The binder covers a largely helical surface of its target, a metal-sensitive transcriptional regulator from Actinomycetota. Leucines, isoleucines, valines and a phenylalanine make up much of this surface, with polar and charged side chains set among them. All the structures and outcomes that follow are computed predictions, and none has been tested by experiment.

The target sequence is: MKRLRRIEGQIRGLQRMVEEDVYCIDILTQVSASTKGLQSFALQLLEEHLRHCVADAAVKGGDEIDAKVEEATKAIARMLRT

The starting design, a 75-residue minibinder, is: MLGELKDMEEALNRIETLIDELIALLERKGKKIELRAARKLKREFNTAFAQFEIYRPTAIEQEARRAAKAAGIPR

In silico complex, binder last:
Amino acid sequence: MKRLRRIEGQIRGLQRMVEEDVYCIDILTQVSASTKGLQSFALQLLEEHLRHCVADAAVKGGDEIDAKVEEATKAIARMLRT
Amino acid sequence: MLGELKDMEEALNRIETLIDELIALLERKGKKIELRAARKLKREFNTAFAQFEIYRPTAIEQEARRAAKAAGIPR
């Protein structure tokens, strides 16, 4: 939650900067910061999803390991296609 | 736990609206370089939201397992 609130505040600040015709480099810097924040948030969620996949495979065992590895690989692939 | 997921979704929806408003503002002002960067921001947001949608059922399932364990139900 704290990371999302920071990103929200950054984008609200960006709106004001654009309305006030702030210099383009300052706007680009803040857009980059917000982009990096979203990437970090997505990676955090990917990590939690992968942790679930590993725990699930440990409980189920056997053939479920291969299925969970494939699921994790697909999640990573989706992240990379941006 | 479920409240936290709702708070995250509400925050993501607010952020989506703010990004869309930012893009519209940049288009109106003709800020081409900034617009390109904001569209990249939108793409990264879409990726993050998609990952949240994938994560949400996982978090709900884990909470259900925790509640069942606390109640003595082995599932």
């Amino acid at each position: 939650m704290k990371r999302l609130r920071r990103i929200e505040g950054q984008i609200r600040g960006l709106q004001r900067m654009v309305e006030e015709d702030v210099y383009c480099i300052d706007i680009l810097t803040q857009v980059s910061a917000s982009t990096k924040g979203l990437q970090s948030f997505a990676l955090q969620l990917l990590e939690e999803h992968l942790r679930h996949c590993v725990a699930d495979a440990a409980v189920k065992g056997g053939d479920e390991i291969d299925a969970k590895v494939e699921e994790a690989t697909k999640a990573i692939a989706r992240m990379l296609r941006t | 736990m479920l409240g936290e997921l709702k708070d995250m979704e509400e925050a993501l929806n607010r952020i989506e609206t703010l990004i869309d408003e930012l893009i519209a503002l940049l288009e109106r002002k003709g800020k081409k370089i900034e617009l390109r960067a904001a569209r990249k921001l939108k793409r990264e947001f879409n990726t993050a939201f998609a990952q949240f949608e994938i994560y949400r059922p996982t978090a709900i399932e884990q909470e259900a397992r925790r509640a069942a364990k606390a109640a003595g139900i082995p599932r």

Two binder helices supply nearly all the contacts. On the first, M8, L12, I15, L18, L22 and L26 follow the target from its M1 to its V18. The second begins against target C24, I27 and L28, crosses target L38, F41 and L45, and reaches target H52 and D56. Each trial alters the working design, meaning the best binder so far, and is judged against it.

Benchmarked against the starting design, the L41->F + R65->D variant ranks lower for predicted binding. The phenylalanine keeps the leucine's contacts with target V31, S34, T35 and L38 and adds target I11, but binder A37 loses target V31. The aspartate gives up a salt bridge to target D56. Either the ring's bulk or the reversed charge could be responsible.

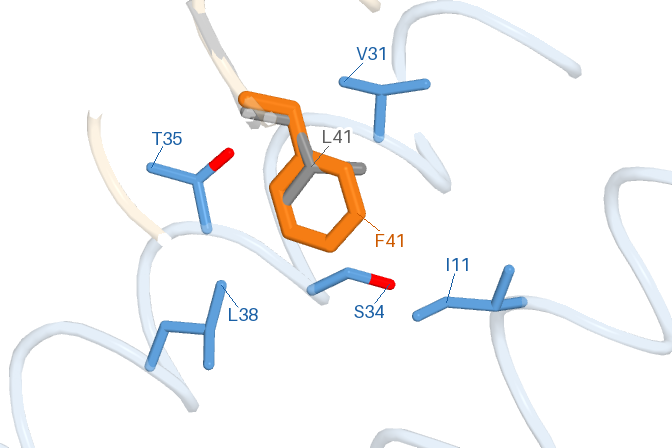
Binder L41->F is shown with target I11, V31, S34, T35 and L38, with the old side chain gray, the new one orange and target residues blue. The close-ups each come from a single predicted structure, whose polar contacts are dashed; the description keeps to bonds found in a majority of the models.

I33->L leaves the binder's predicted potency about where it was. Early in the second helix, the isoleucine rests against target L28, which the leucine only grazes. A close fit here seems to contribute little.

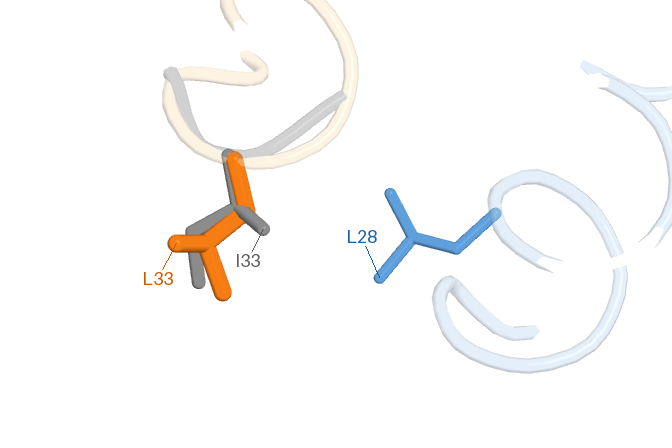
Binder I33->L is shown beside target L28.

Modelled binding after L18->E + E34->D is worse than that of the working design. The shorter acid at 34 still meets target C24 and I27. On the first helix, the new glutamate loses the leucine's contact with target I11 and brings a negative charge near target E8, while binder E21 loses its hydrogen bond to target Q15. That makes position 18 the likelier cause, though the changes are not separated.

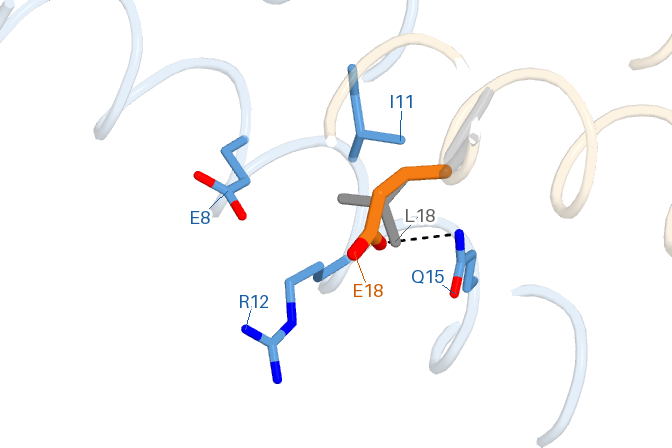
Binder L18->E is shown among target E8, I11, R12 and Q15.

Set against the working design, A48->Y ranks lower for predicted binding. The alanine, midway along the second helix, touches target F41. The tyrosine instead reaches target L38, Q39, A42 and M79 and hydrogen-bonds to that glutamine, but binder L41 loses target L38 and binder E44 loses target T35. The large ring probably makes room for itself at its neighbours' expense.

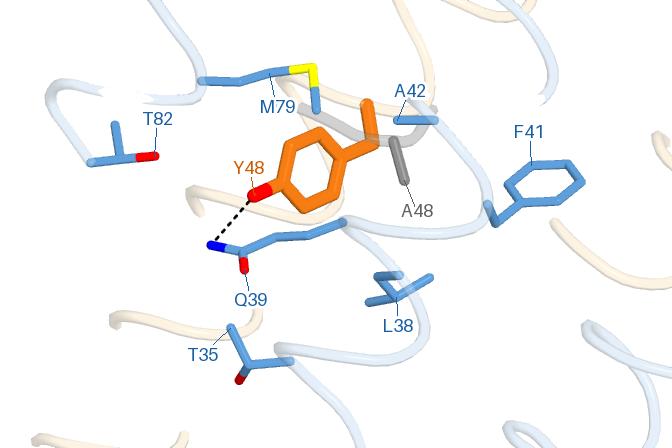
Binder A48->Y is shown with target L38, Q39, F41, A42 and M79.

Q51->M renders the binder more potent in the prediction. The glutamine lies against target A42, L45 and L46, a nonpolar setting for an amide. Methionine keeps those partners and adds target H49, although binder L41 loses target L38. A hydrophobic chain of similar length is presumably easier to bury here, since it has no amide to strip of water. The change is carried forward.

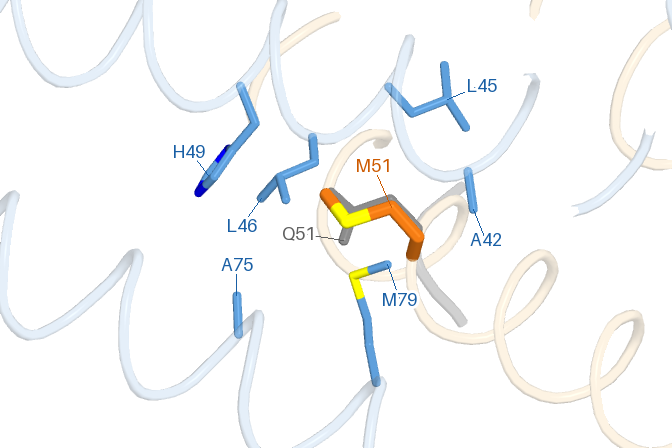
Binder Q51->M is shown with target A42, L45, L46 and H49.

Predicted binding after M1->D is better than that of the working design. Neither residue, in the loop at the binder's N-terminus, makes a lasting contact with the target, so the contacts do not explain the gain. The working design now carries both D1 and M51.

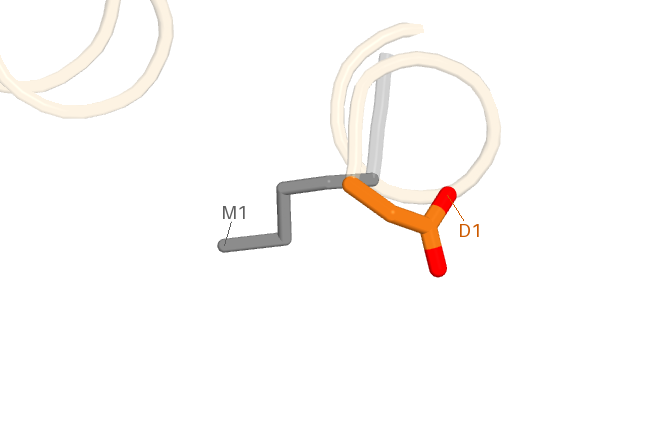
Binder M1->D is shown, with no target residue near enough to draw.

Compared with this working design, L41->E ranks about equally for computed binding. The leucine touches target V31, S34 and T35. The glutamate trades target V31 for L38 and hydrogen-bonds to target S34 and the backbone of T35. These polar bonds may repay the lost hydrophobic contact, but with no net gain the leucine stays.

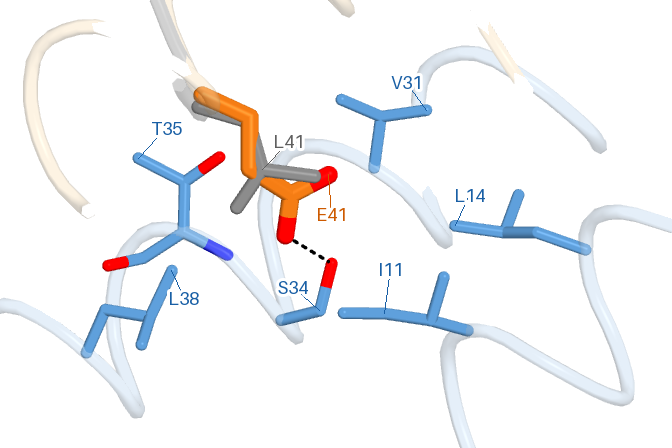
Binder L41->E is shown with target V31, S34, T35 and L38.

R14->K is predicted to make the binder neither more nor less potent. The arginine, on the first helix, forms a salt bridge with target E8 but also sits near the positive target R12. Lysine hardly reaches that glutamate and is clear of the like charge, so the lost attraction and the relieved repulsion may cancel.

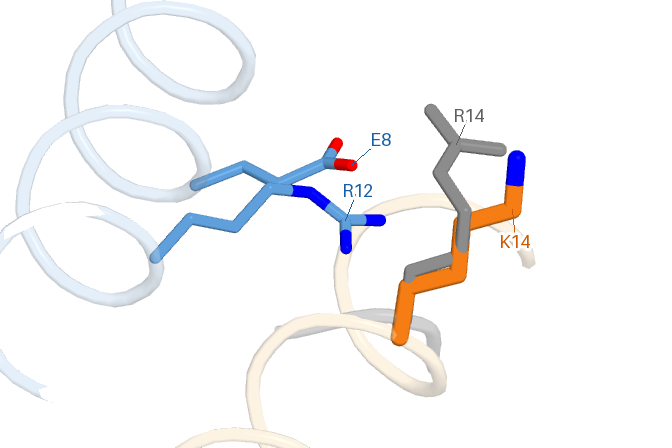
Binder R14->K is shown near target E8 and R12.

Expected binding after E44->A + T47->I is on par with that of the working design. Alanine gives up the glutamate's hydrogen bonds to target Q39 and T82. One turn along the second helix, isoleucine keeps the threonine's contact with target M79 and adds target T82. The changes may offset each other, or neither may matter much.

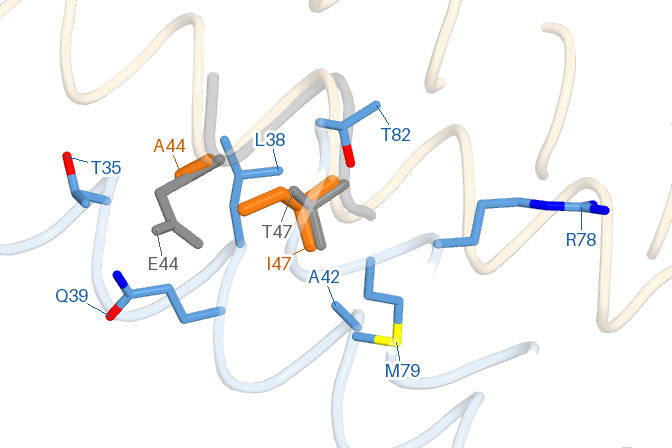
Binder E44->A + T47->I is shown with target T35, L38, Q39, M79 and T82.

Benchmarked against the working design, K29->M + E34->I ranks about the same for predicted binding. At the end of the first helix, methionine still touches target V18 but loses the lysine's salt bridge to target D21 and its hydrogen bonds to the backbone of target V18 and E19. The isoleucine adds target L28 to C24 and I27. Binder K31 takes up a salt bridge with target D21, which may cushion the loss.

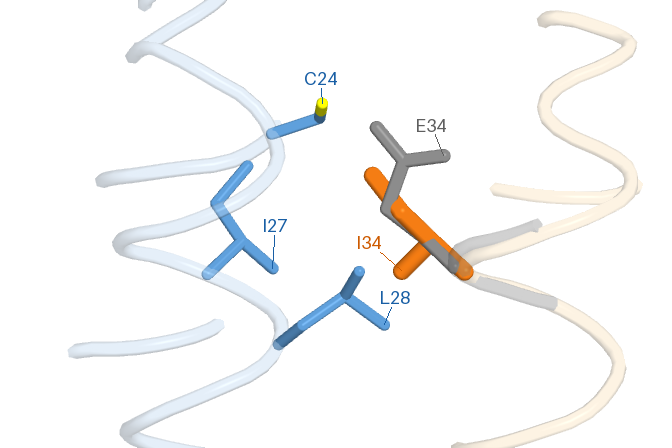
Binder E34->I is shown against target C24, I27 and L28.

M8->L leaves modelled potency essentially unchanged. Both side chains, early in the first helix, cover target M1 and L4, but only methionine extends to target F41. That extra reach appears dispensable.

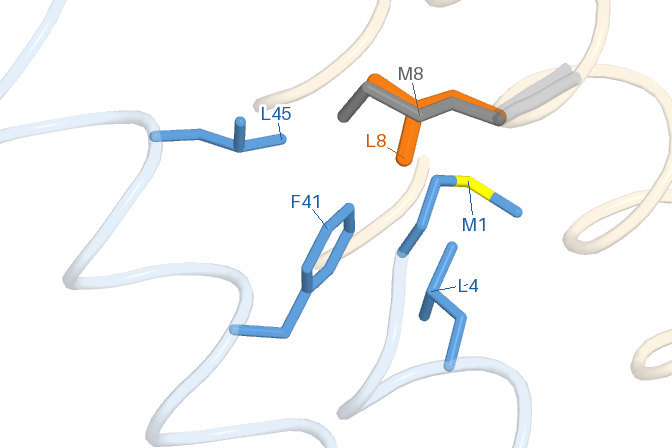
Binder M8->L is shown with target M1, L4 and F41.

Computed binding after E44->V is level with that of the working design. Valine cannot make the glutamate's hydrogen bonds to target Q39 and T82, and lies against target T35, L38 and Q39 instead. A modest nonpolar contact seems to serve as well as those polar bonds.

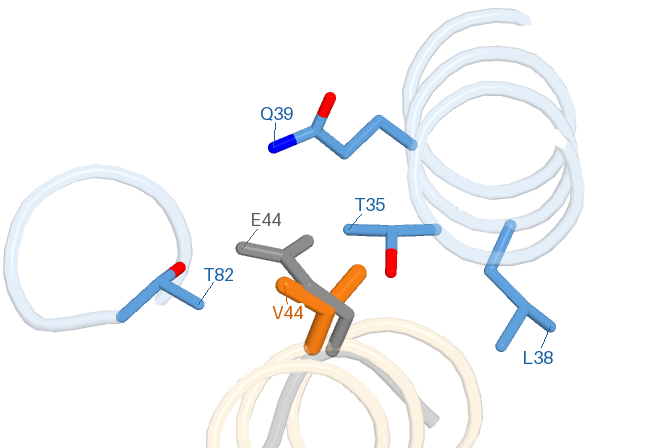
Binder E44->V is shown with target T35, L38, Q39 and T82.

Next to the working design, Q62->H ranks about equally for predicted binding. Late in the second helix, glutamine and histidine both lean on target H52, so one polar side chain appears simply to stand in for another.

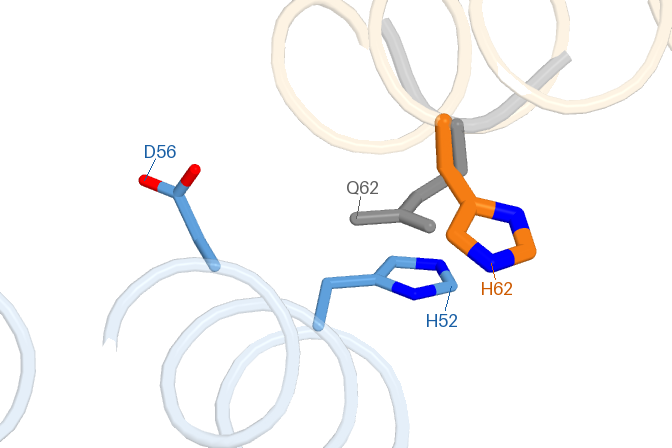
Binder Q62->H is shown near target H52 and D56.

M8->V + L18->W renders the binder less potent in the model. Valine loses target F41, as leucine did at position 8 without penalty. Tryptophan lies against target E8 and R12, giving up the contact with target I11 and the backbone hydrogen bond to target Q15, and binder E21 also lets go of that glutamine. Suspicion again falls on position 18, where both replacements lose target I11, though neither is tested alone.

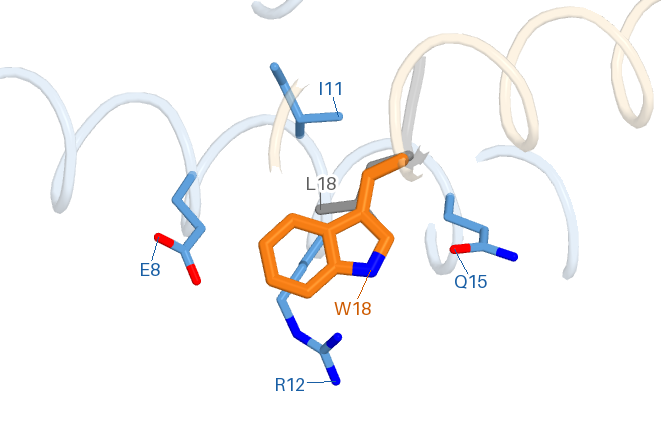
Binder L18->W is shown among target E8, I11, R12 and Q15.

Predicted binding after R65->N is on par with that of the working design. Asparagine has no stable partner on the target, so both the salt bridge to target D56 and the like-charge approach to target K60 disappear. The earlier setback with L41->F + R65->D therefore probably reflects the phenylalanine or the added negative charge more than the missing bridge.

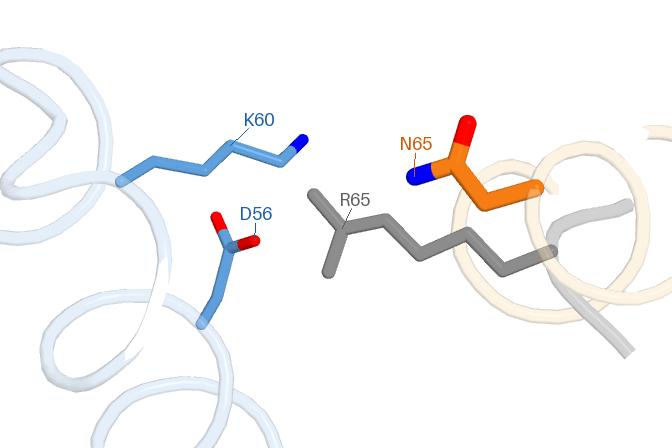
Binder R65->N is shown with target D56 and K60.

Benchmarked against the working design, L26->Y ranks far lower for predicted binding. Both residues touch target V18 from late in the first helix, but contacts shift elsewhere. Binder I15 loses target L4, binder K29 loses its hydrogen bond to the backbone of target E19, and binder L41 exchanges target V31 for I11. The larger ring may not fit here without disturbing how both helices sit.

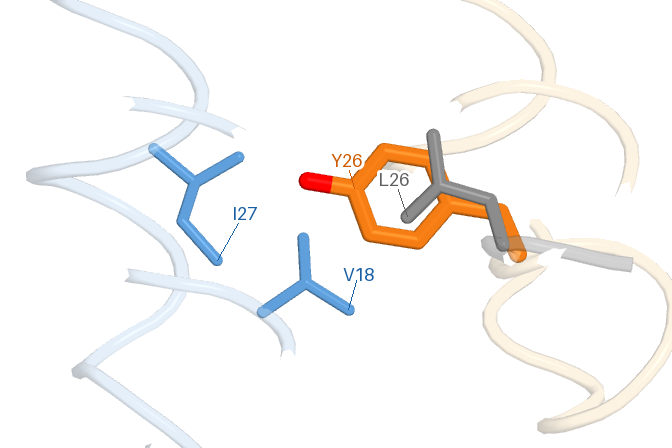
Binder L26->Y is shown beside target V18 and I27.

I15->R + F45->W is predicted to render the binder far less potent. The isoleucine nestles against target L4, I7 and E8. Arginine gains a salt bridge to target E8 and a hydrogen bond to the backbone of target L4, but exchanges target I7 for I11, while binder M8 loses target L4. On the second helix, tryptophan only skims target L38, which the phenylalanine contacts well. A charge among hydrophobic residues, an oversized ring, or both could account for the drop.

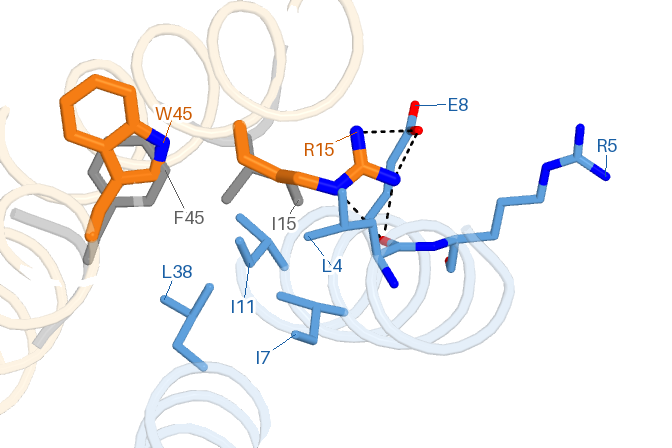
Binder I15->R + F45->W is shown with target L4, I7, E8, I11 and L38.

Modelled binding after E44->A + F45->T is better than that of the working design. Alanine drops the hydrogen bonds to target Q39 and T82 and sits against target T35 and L38. Threonine scarcely reaches target L38, but binder I15 now touches it, and binder K40 gains target T35. Smaller side chains may let the helices settle more closely. Since E44->A brought no gain alongside T47->I, the threonine or the combination may be what matters, but F45->T is never tried alone. Both changes are kept.

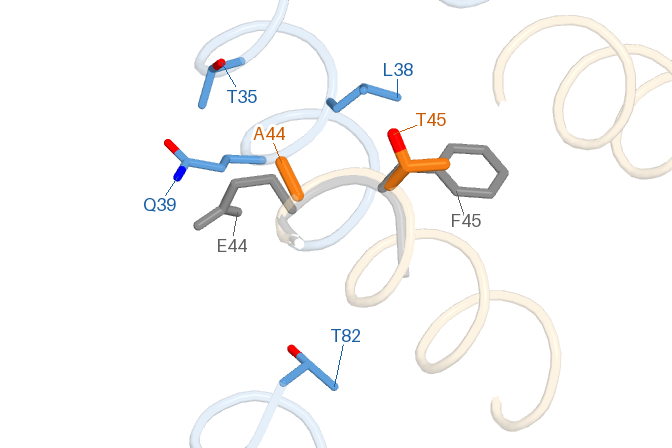
Binder E44->A + F45->T is shown with target T35, L38, Q39 and T82.

The best design overall carries M1->D + E44->A + F45->T + Q51->M. It ranks far above the start for predicted binding, and its interface is modelled with confidence.

Its sequence is: DLGELKDMEEALNRIETLIDELIALLERKGKKIELRAARKLKRATNTAFAMFEIYRPTAIEQEARRAAKAAGIPR

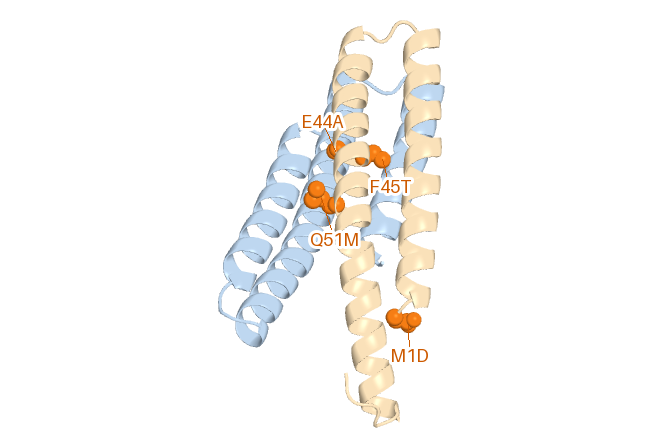
The final complex is shown with the target pale blue, the binder pale orange and the side chains that differ from the start as orange spheres.

For this target, the predictions favor medium-sized aliphatic side chains along the binder's first helix: I15 against target L4, I7 and L38, L18 against target I11, and L26 against target V18. On the second helix they favor a small residue at 48 facing target F41, the small pair A44 and T45 near target L38, and methionine over glutamine at 51, among target A42, L46 and M79. They also prefer aspartate at binder position 1, for reasons the contacts do not show. Binder L12, I19, L22, F52 and Y55 add hydrophobic contacts, but their preferences are untested.

There is more latitude at binder positions 8, 33 and 62, and position 41 accepts leucine or glutamate. The salt bridges from binder 14, 29 and 65 can each be lost in variants of similar predicted binding. What the predictions disfavor most clearly is tyrosine at 48 and especially at 26. The paired changes also argue, less directly, against charge at 15 or 18 and against larger aromatic rings at 18, 41 or 45, even when the new side chain makes contacts of its own.